A helical minibinder against the cell division suppressor protein

The binder covers a surface of the cell division suppressor protein made of helices and the loops beside them. The helices present a tryptophan, a tyrosine and aliphatic side chains, edged by a glutamine and a lysine. The adjoining loop offers an asparagine, a proline and exposed backbone.

Target sequence: MSKPLIFTVLLMATALLAGYTAEPEPQLISYKVTVRDGESVWDACARVASDKDRMQELVYNALKENRINDPGNVQPGTELIIRVKEMK

Starting binder, 89 residues: SVEEIIELLSKKPEKEKQLVEEFAKDVGLEVSSPDEGVEEIAWFFAFYALMPPSEKEEYKELIEEFFEEIKKDDEEFYEKLKELFDKLS

The two are predicted to dock like this:
């Protein structure tokens, strides 16, 4: 495999194995999270992430679900719907 | 903005859309068509812009290779796309 595919496969394999190997699908809890002053979408996700969440997957999904078209220009007070994996 | 990137990528000939689809798969995005790859890559660029520097290192080489291929194919398109990409930060 090429070098770029090695990095991609590691990320995909982690996600695929967690969801592909017939393990129960995790339940998602939706949080309404308000962006704080000086905080990015990444930071907002980190505040509500569970131990089962992978930050890259969580943030990517949050961007798409909230349709954050300009991530460098997210104002404080913006409300985001962030779906995290339930801890039980 | 992501919308501007999607519009720019959507106007390219089918060959360049195949490059976009290949890149999307290389970064681990699940796409089943060139049009789906366009949308997913635009959102990936927004995601990359938000990454802390340590996380960005994982994808930096892949992104540089993608832009080099685009530049080799169409320098004017490369300049437009690069400008929109840089504005996400």
């Amino acid at each position: 495999m090429s070098k770029p595919l090695i990095f991609t496969v590691l990320l995909m394999a982690t996600a695929l194995l967690a969801g592909y190997t017939a393990e129960p699908e995790p339940q998602l809890i939706s949080y309404k999270v308000t962006v704080r002053d000086g905080e990015s979408v990444w930071d907002a996700c980190a505040r509500v992430a569970s131990d089962k969440d992978r930050m890259q997957e969580l943030v990517y999904n949050a961007l798409k679900e909230n349709r954050i078209n300009d991530p460098g220009n997210v104002q404080p007070g913006t409300e985001l719907i962030i779906r995290v994996k339930e801890m039980k | 903005s992501v919308e501007e990137i999607i519009e720019l990528l959507s106007k390219k000939p089918e060959k360049e859309k195949q490059l976009v689809e290949e890149f999307a798969k290389d970064v681990g995005l699940e796409v089943s068509s060139p049009d789906e790859g366009v949308e997913e890559i635009a959102w990936f660029f927004a995601f990359y812009a938000l990454m802390p520097p340590s996380e960005k290192e994982e994808y930096k080489e892949l992104i540089e290779e993608f832009f080099e291929e685009i530049k080799k194919d169409d320098e004017e398109f490369y300049e437009k796309l690069k400008e929109l990409f840089d504005k996400l930060s």

Nothing here has been measured, and every structure and outcome is a computed prediction.

At the start, the binder's third helix lays Trp43, Phe47 and Leu50 across the site, with Glu40 reaching target Tyr60 and Lys64. Its N-terminus meets target Asn69, and its fourth helix meets target Trp42 and Gln56. Each design makes substitutions in the binder and is compared with the reference, meaning the best design so far, initially this starting sequence.

1. Val2Leu probably leaves the binder holding the target far less tightly. Val2, at the start of the first helix, rests against target Asn69 and shares a backbone hydrogen bond with it. Leucine has the same backbone groups, so its longer, differently branched side chain may be the difficulty. The variant has no reliable placement on the target in which to check this.

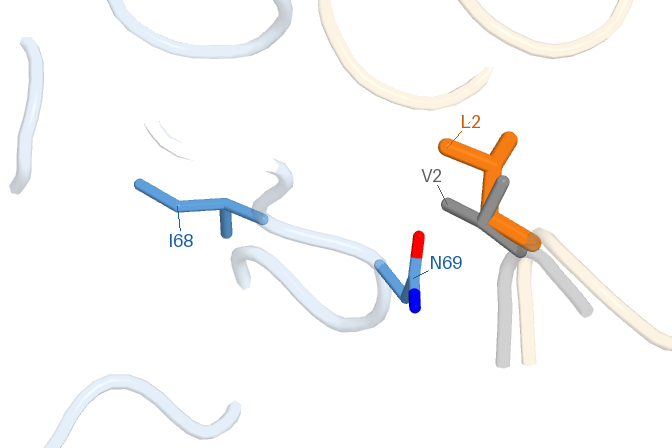
Val2Leu beside target Ile68 and Asn69, with the old side chain gray, the new one orange and target residues blue. These views use one predicted model apiece and draw its polar contacts as dashes; the text counts only contacts that most of the models share.

2. With Phe47Leu in place, the binder is predicted to outbind the reference by a wide margin. Leucine touches the same target residues as the ring did: Trp42, Gln56, Val59 and Tyr60. Elsewhere, binder Met51 gains contact with target Gln56, and binder Leu88 with target Pro71. The smaller hydrophobic side chain seems to let the surrounding surfaces settle together. This design becomes the reference.

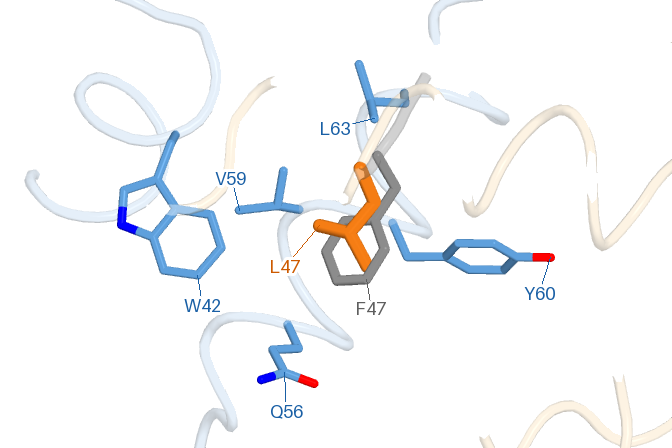
Phe47Leu among target Trp42, Gln56, Val59, Tyr60 and Leu63.

3. Ser1Ala/Glu36Tyr/Leu88Lys is predicted to impair binding severely. In the reference, Ser1 touches target Asn69 and Glu36 only grazes target Lys3. Leu88, in the last helix, lies against target Pro71 and makes a backbone hydrogen bond to target Gly72. A charged lysine may suit that proline poorly, but the complex is too uncertain to single out any substitution.

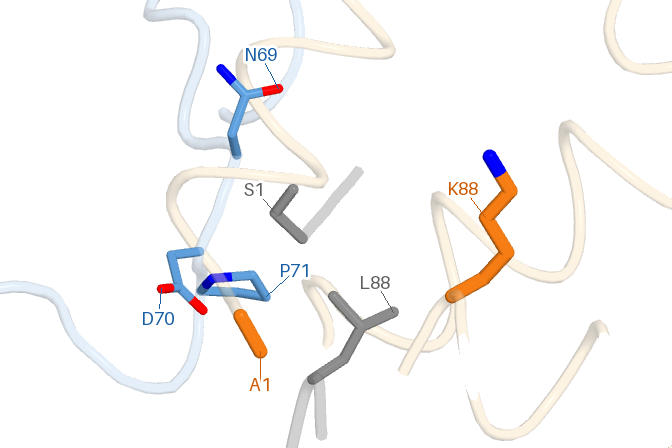
Leu88Lys and Ser1Ala overlaid on the reference pose, near target Asn69, Asp70 and Pro71.

4. The expected effect of Glu3Thr/Pro52Tyr/Glu55Ile on affinity is strongly detrimental, and no dependable binding arrangement emerges. Glu3 normally hydrogen-bonds to target Asn69. Pro52 and Glu55 both lean on target Trp42, and Glu55 also hydrogen-bonds to target Gln56. An isoleucine side chain cannot make that bond, and replacing proline may loosen the loop leading into the fourth helix.

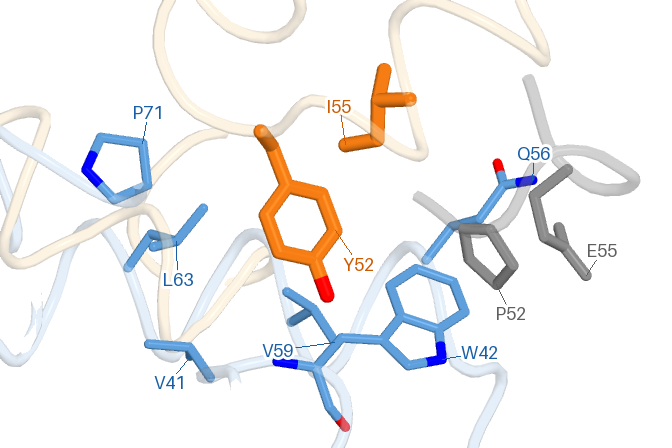
Glu55Ile and Pro52Tyr overlaid on the reference pose, near target Trp42, Gln56 and Val59.

5. The modelled interface after Ala46Val/Pro52Lys/Leu88His is much less stable. Ala46 and Leu88 both touch target Pro71 in the reference, while Pro52 touches target Trp42. All three nonpolar contacts now face a bulkier or more polar replacement. Crowding or poorer burial could account for the loss, though the binder's position is unresolved.

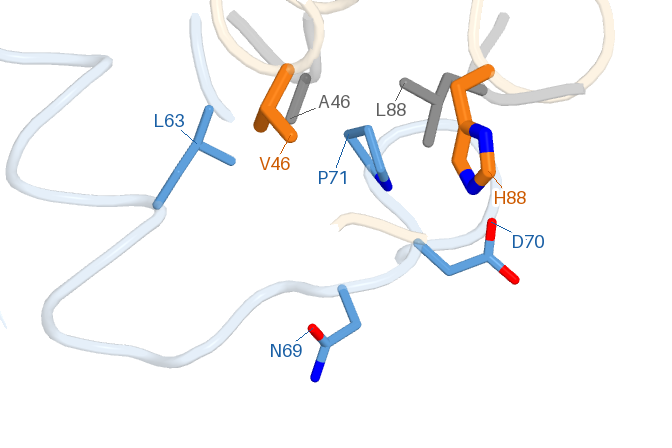
Leu88His and Ala46Val overlaid on the reference pose, near target Leu63, Asn69, Asp70 and Pro71.

6. Ser1Asn/Leu50Arg/Pro52Ser probably weakens the binder's grip a great deal, and the model cannot dock it with confidence. Leu50 normally sits against target Val41, Leu63 and Pro71, a nonpolar patch with little to offer a charge. Arginine is a reasonable suspect, but the binder residues facing target Asn69 and Trp42 change too.

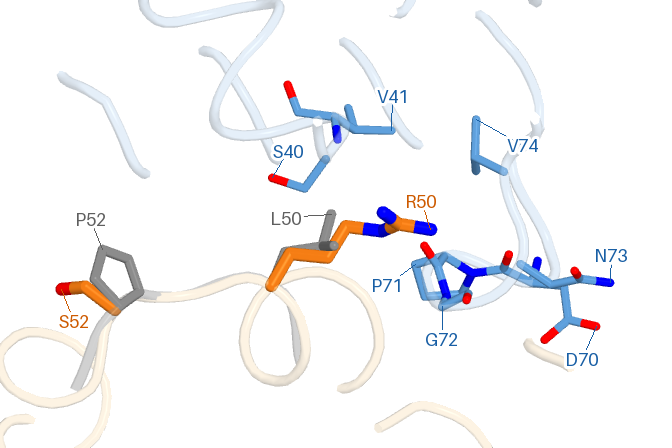
Leu50Arg and Pro52Ser overlaid on the reference pose, near target Ser40, Val41 and Pro71.

7. With Glu36Ser/Glu55Gln/Glu58Leu, predicted binding falls far short of the reference. Glu36 is peripheral, whereas Glu55 and Glu58 both hydrogen-bond to target Gln56 in the reference. Glutamine could in principle keep such a bond, but leucine cannot. Three negative charges also disappear together, and without a trustworthy pose these effects cannot be separated.

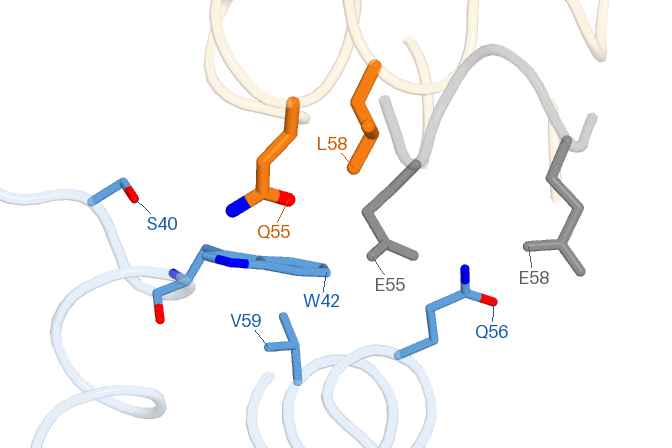
Glu55Gln and Glu58Leu overlaid on the reference pose, near target Trp42 and Gln56.

8. Glu40Tyr/Tyr59Val/Leu88Ala is expected to damage binding heavily, leaving no well-defined complex. Glu40 normally hydrogen-bonds to target Tyr60 and forms a salt bridge with target Lys64, which needs the charge that tyrosine lacks. Valine gives up the ring and hydroxyl that binder Tyr59 presents to target Gln56, and alanine offers target Pro71 less surface than Leu88 does.

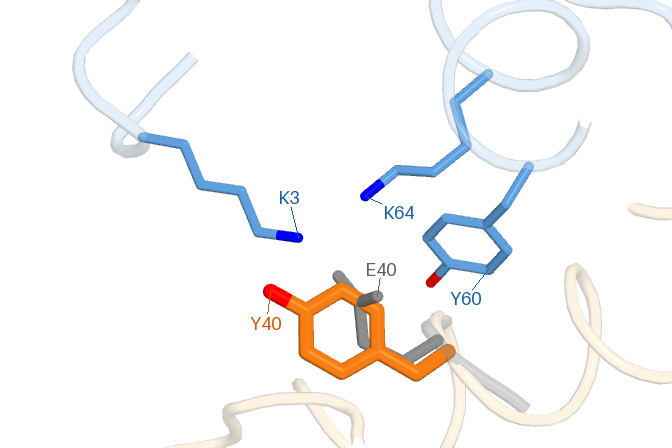
Glu40Tyr overlaid on the reference pose, near target Lys3, Tyr60 and Lys64.

9. For Leu47Glu, the predicted effect on affinity is detrimental. Glutamate still reaches target Gln56, Val59 and Tyr60 but loses Trp42. The binder shifts, and its Glu40 gives up the hydrogen bonds to target Tyr60 and the salt bridge to target Lys64. A carboxylate in this largely nonpolar pocket appears to disturb contacts two helical turns away.

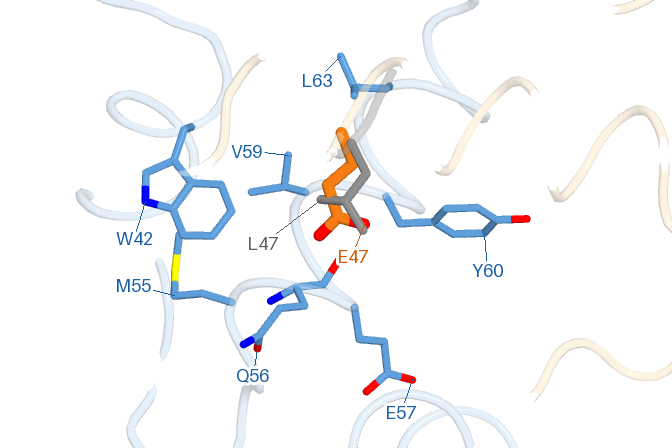
Leu47Glu with the earlier binder overlaid on the new pose, among target Trp42, Gln56, Val59 and Tyr60.

10. After Glu40Tyr/Glu55His/Leu88Tyr, the interface is computed to be far less stable, with no convincing placement of the binder. Rings replace the salt-bridge partner of target Lys64, a hydrogen-bond partner of target Gln56 and the leucine against target Pro71. Both designs containing Glu40Tyr fare badly, but both also alter Leu88, so the salt bridge's own contribution remains unknown.

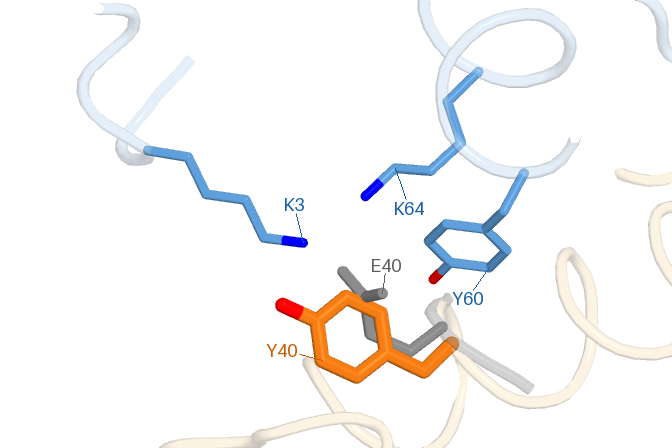
Glu40Tyr from this design overlaid on the reference pose, beside target Lys3, Tyr60 and Lys64.

11. Glu3Ser/Ile41Ala/Leu50Val probably makes the binder hold the target more tightly. Ser3 keeps a hydrogen bond to target Asn69 and adds one involving backbone. Val50 retains target Pro71 and trades target Val41 and Leu63 for Trp42. Binder position 41 has no lasting contact before or after. The shorter side chains may fit more closely, though none can be credited alone. All three carry forward in the new reference.

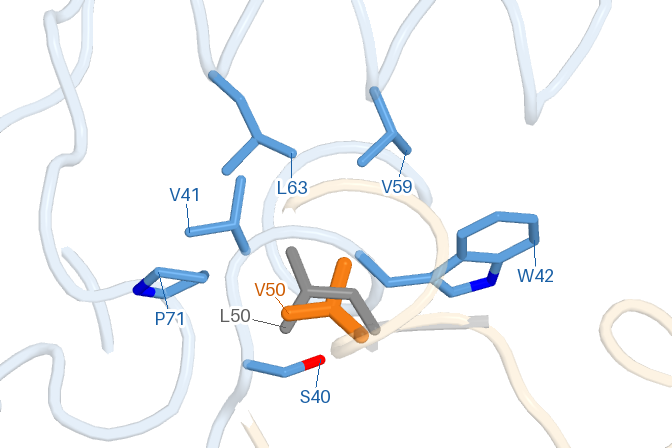
Leu50Val among target Val41, Trp42, Leu63 and Pro71.

12. With Leu47Phe restoring the original ring, the binder is predicted to underperform the reference. The same four target residues remain in contact, but binder Met51 loses target Gln56, a contact it gained with Phe47Leu. This fits the idea that the ring keeps neighbouring side chains from seating fully.

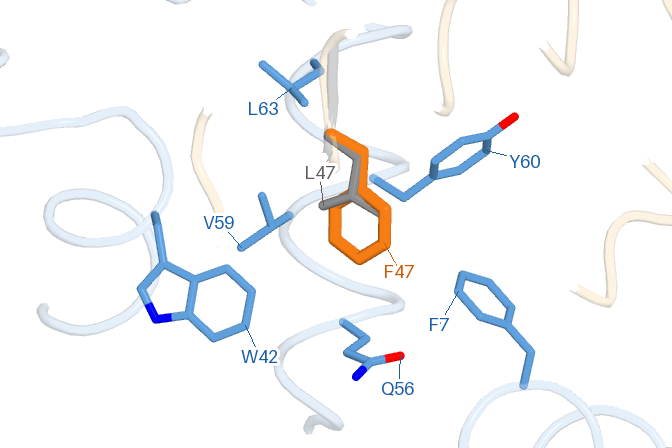
Leu47Phe with the earlier binder overlaid on the new pose, among target Trp42, Gln56, Val59 and Tyr60.

13. Glu55Thr/Tyr59Asp is predicted to impair binding sharply. Both positions lie in the fourth helix and hydrogen-bond to target Gln56 in the reference, with Glu55 also touching target Trp42. The replacements are polar but shorter, so they may simply lack the reach. That remains an inference, because the model settles on no credible complex.

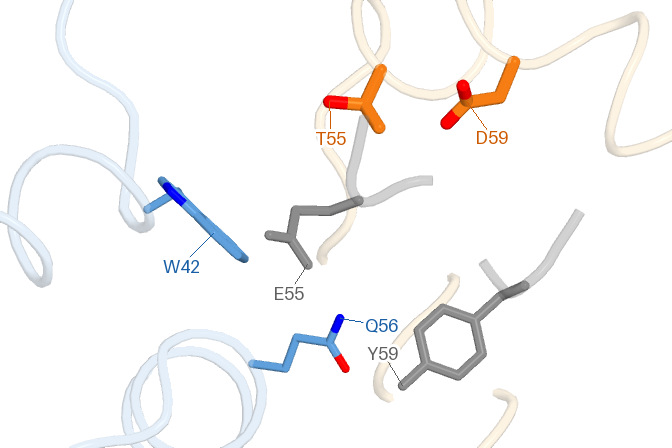
Tyr59Asp and Glu55Thr overlaid on the reference pose, near target Trp42 and Gln56.

14. The computed effect of Val50Arg/Pro52Trp/Tyr59Leu on affinity is highly unfavorable, and the binding geometry is uncertain. Val50 and Pro52 are compact neighbours of target Trp42, and both replacements are much larger, one of them charged. Leucine also removes the hydroxyl that binder Tyr59 offers target Gln56. Any of these could contribute.

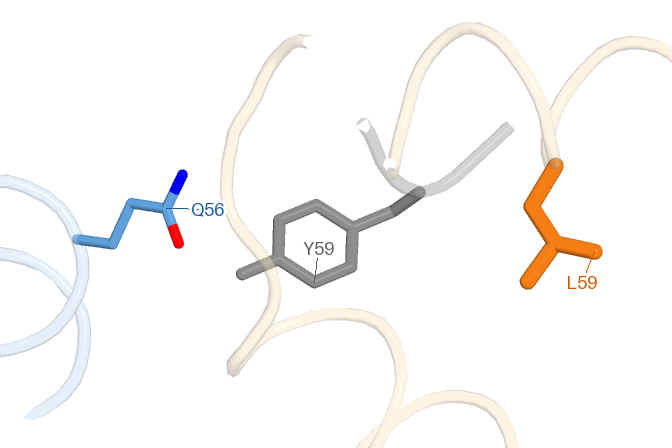
Tyr59Leu overlaid on the reference pose, beside target Gln56.

15. Leu47Ala leaves an interface predicted to be much less stable. Of leucine's four target partners, alanine keeps only Tyr60. Binder Phe44 gains contact with that tyrosine, but binder Glu40 loses its backbone-mediated hydrogen bond to it, and binder Tyr59 loses its hydrogen bond to target Gln56. A methyl group seems too small to fill the pocket.

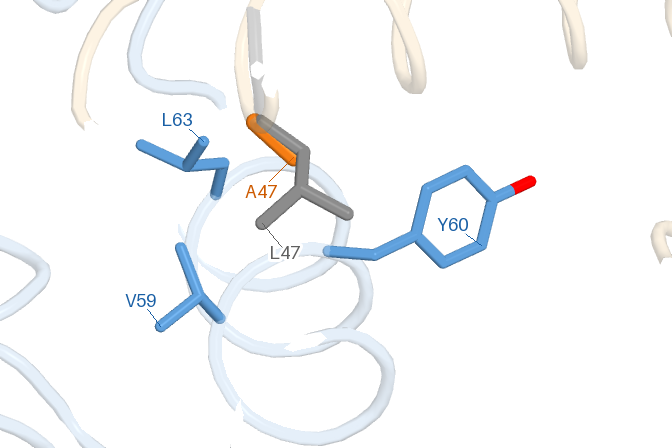
Leu47Ala with the earlier binder overlaid on the new pose, near target Val59, Tyr60 and Leu63.

16. Gly37Ala/Leu84Glu probably tightens binding. Neither position touches the target consistently, before or after, so the contacts do not explain the gain. Alanine favors helix more than glycine does and may steady the third helix, while glutamate may suit the fifth if that spot is exposed. Both substitutions pass into the new reference.

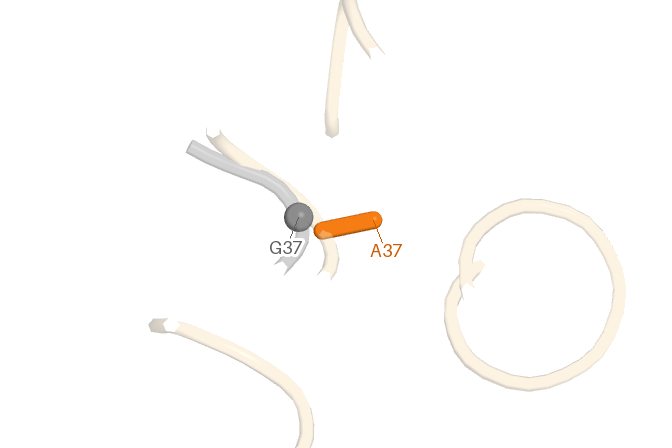
Gly37Ala, with no target residue near enough to be drawn.

17. With Leu47Phe introduced into this updated reference, the binder is expected to bind less well. The ring again keeps all four of leucine's target partners, and this time it is binder Val50 that loses target Trp42. In both backgrounds, the cost seems to fall on a neighbouring contact.

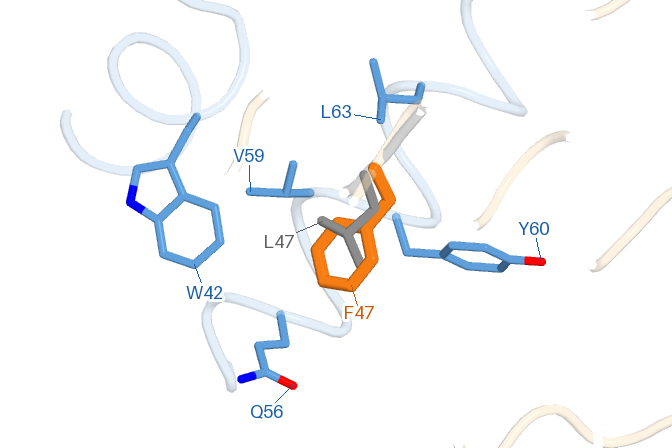
Leu47Phe among target Trp42, Gln56, Val59, Tyr60 and Leu63.

18. Leu47Ile is predicted to weaken binding greatly. Isoleucine keeps target Trp42, Val59 and Tyr60 but misses Gln56. Binder Leu29 leaves target Tyr60, and binder Glu40 loses its backbone-mediated bond to that tyrosine and its salt bridge to target Lys64. A new contact between binder Val50 and target Ser40 does not compensate. Since the two side chains are isomers, branching next to the backbone is the likely problem.

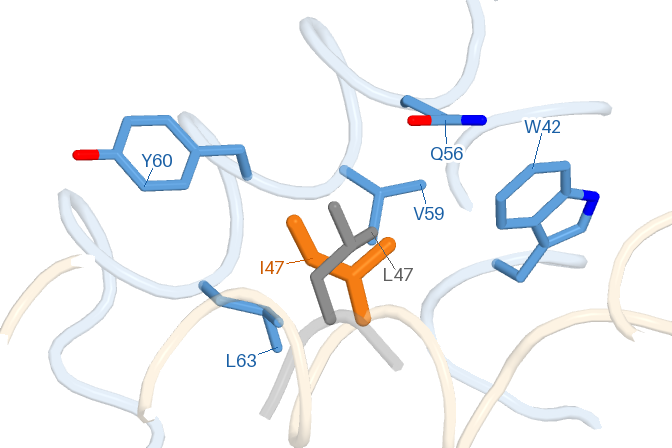
Leu47Ile among target Trp42, Gln56, Val59, Tyr60 and Leu63.

19. The expected effect of Ala46Arg/Leu47Ile on affinity is strongly detrimental. Arg46 keeps contact with target Pro71 and hydrogen-bonds to the backbone of target Asn69, while Ile47 again misses target Gln56. The binder shifts, and its Ser1 and Val2 lose, respectively, their contact and hydrogen bonds with that asparagine. Arginine may be displacing the N-terminus, but Leu47Ile is already very costly alone.

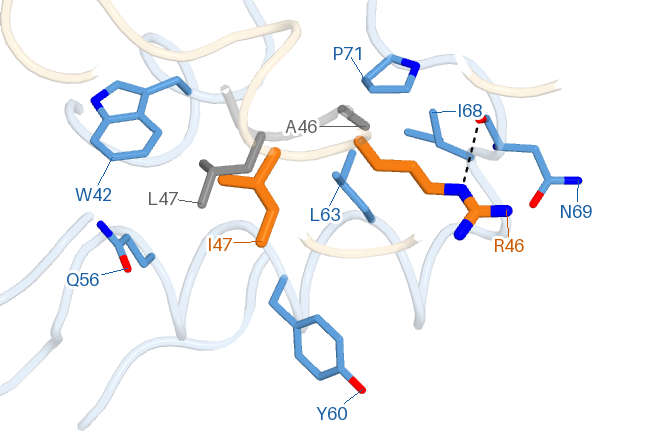
Leu47Ile and Ala46Arg with the earlier binder overlaid on the new pose, near target Trp42, Gln56, Tyr60, Asn69 and Pro71.

The best design overall is design 16, carrying Glu3Ser/Gly37Ala/Ile41Ala/Phe47Leu/Leu50Val/Leu84Glu. It is predicted to bind far better than the starting binder, with a confidently modelled interface.

Final sequence: SVSEIIELLSKKPEKEKQLVEEFAKDVGLEVSSPDEAVEEAAWFFALYAVMPPSEKEEYKELIEEFFEEIKKDDEEFYEKLKEEFDKLS

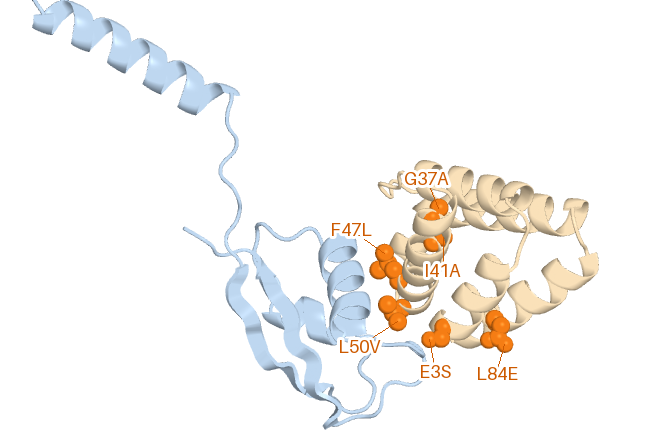
The final complex, with the target pale blue, the binder pale orange and side chains that differ from the start as orange spheres.

Above all, the predictions favor leucine at binder position 47, facing target Trp42, Gln56, Val59 and Tyr60. Phenylalanine and glutamate do worse there, and alanine and isoleucine much worse. Beside it, binder Trp43, which is never varied, spans target Tyr60, Leu63, Lys64, Arg67 and Ile68. Nonpolar residues complete the cover: binder Ala46, Val50 and Leu88 on target Pro71, and binder Val50, Met51 and Pro52 on target Trp42.

At the rim, the favored design keeps binder Glu40 for target Tyr60 and Lys64, binder Glu55 and Tyr59 for target Gln56, and a compact Ser1, Val2 and Ser3 for target Asn69. Even leucine in place of Val2 is strongly disfavored. Most other evidence comes from combined substitutions and is less specific. It argues against putting bulk or charge beside target Trp42 and Pro71, and against shortening the rim's hydrogen-bond partners at binder positions 55 and 59 or making them nonpolar.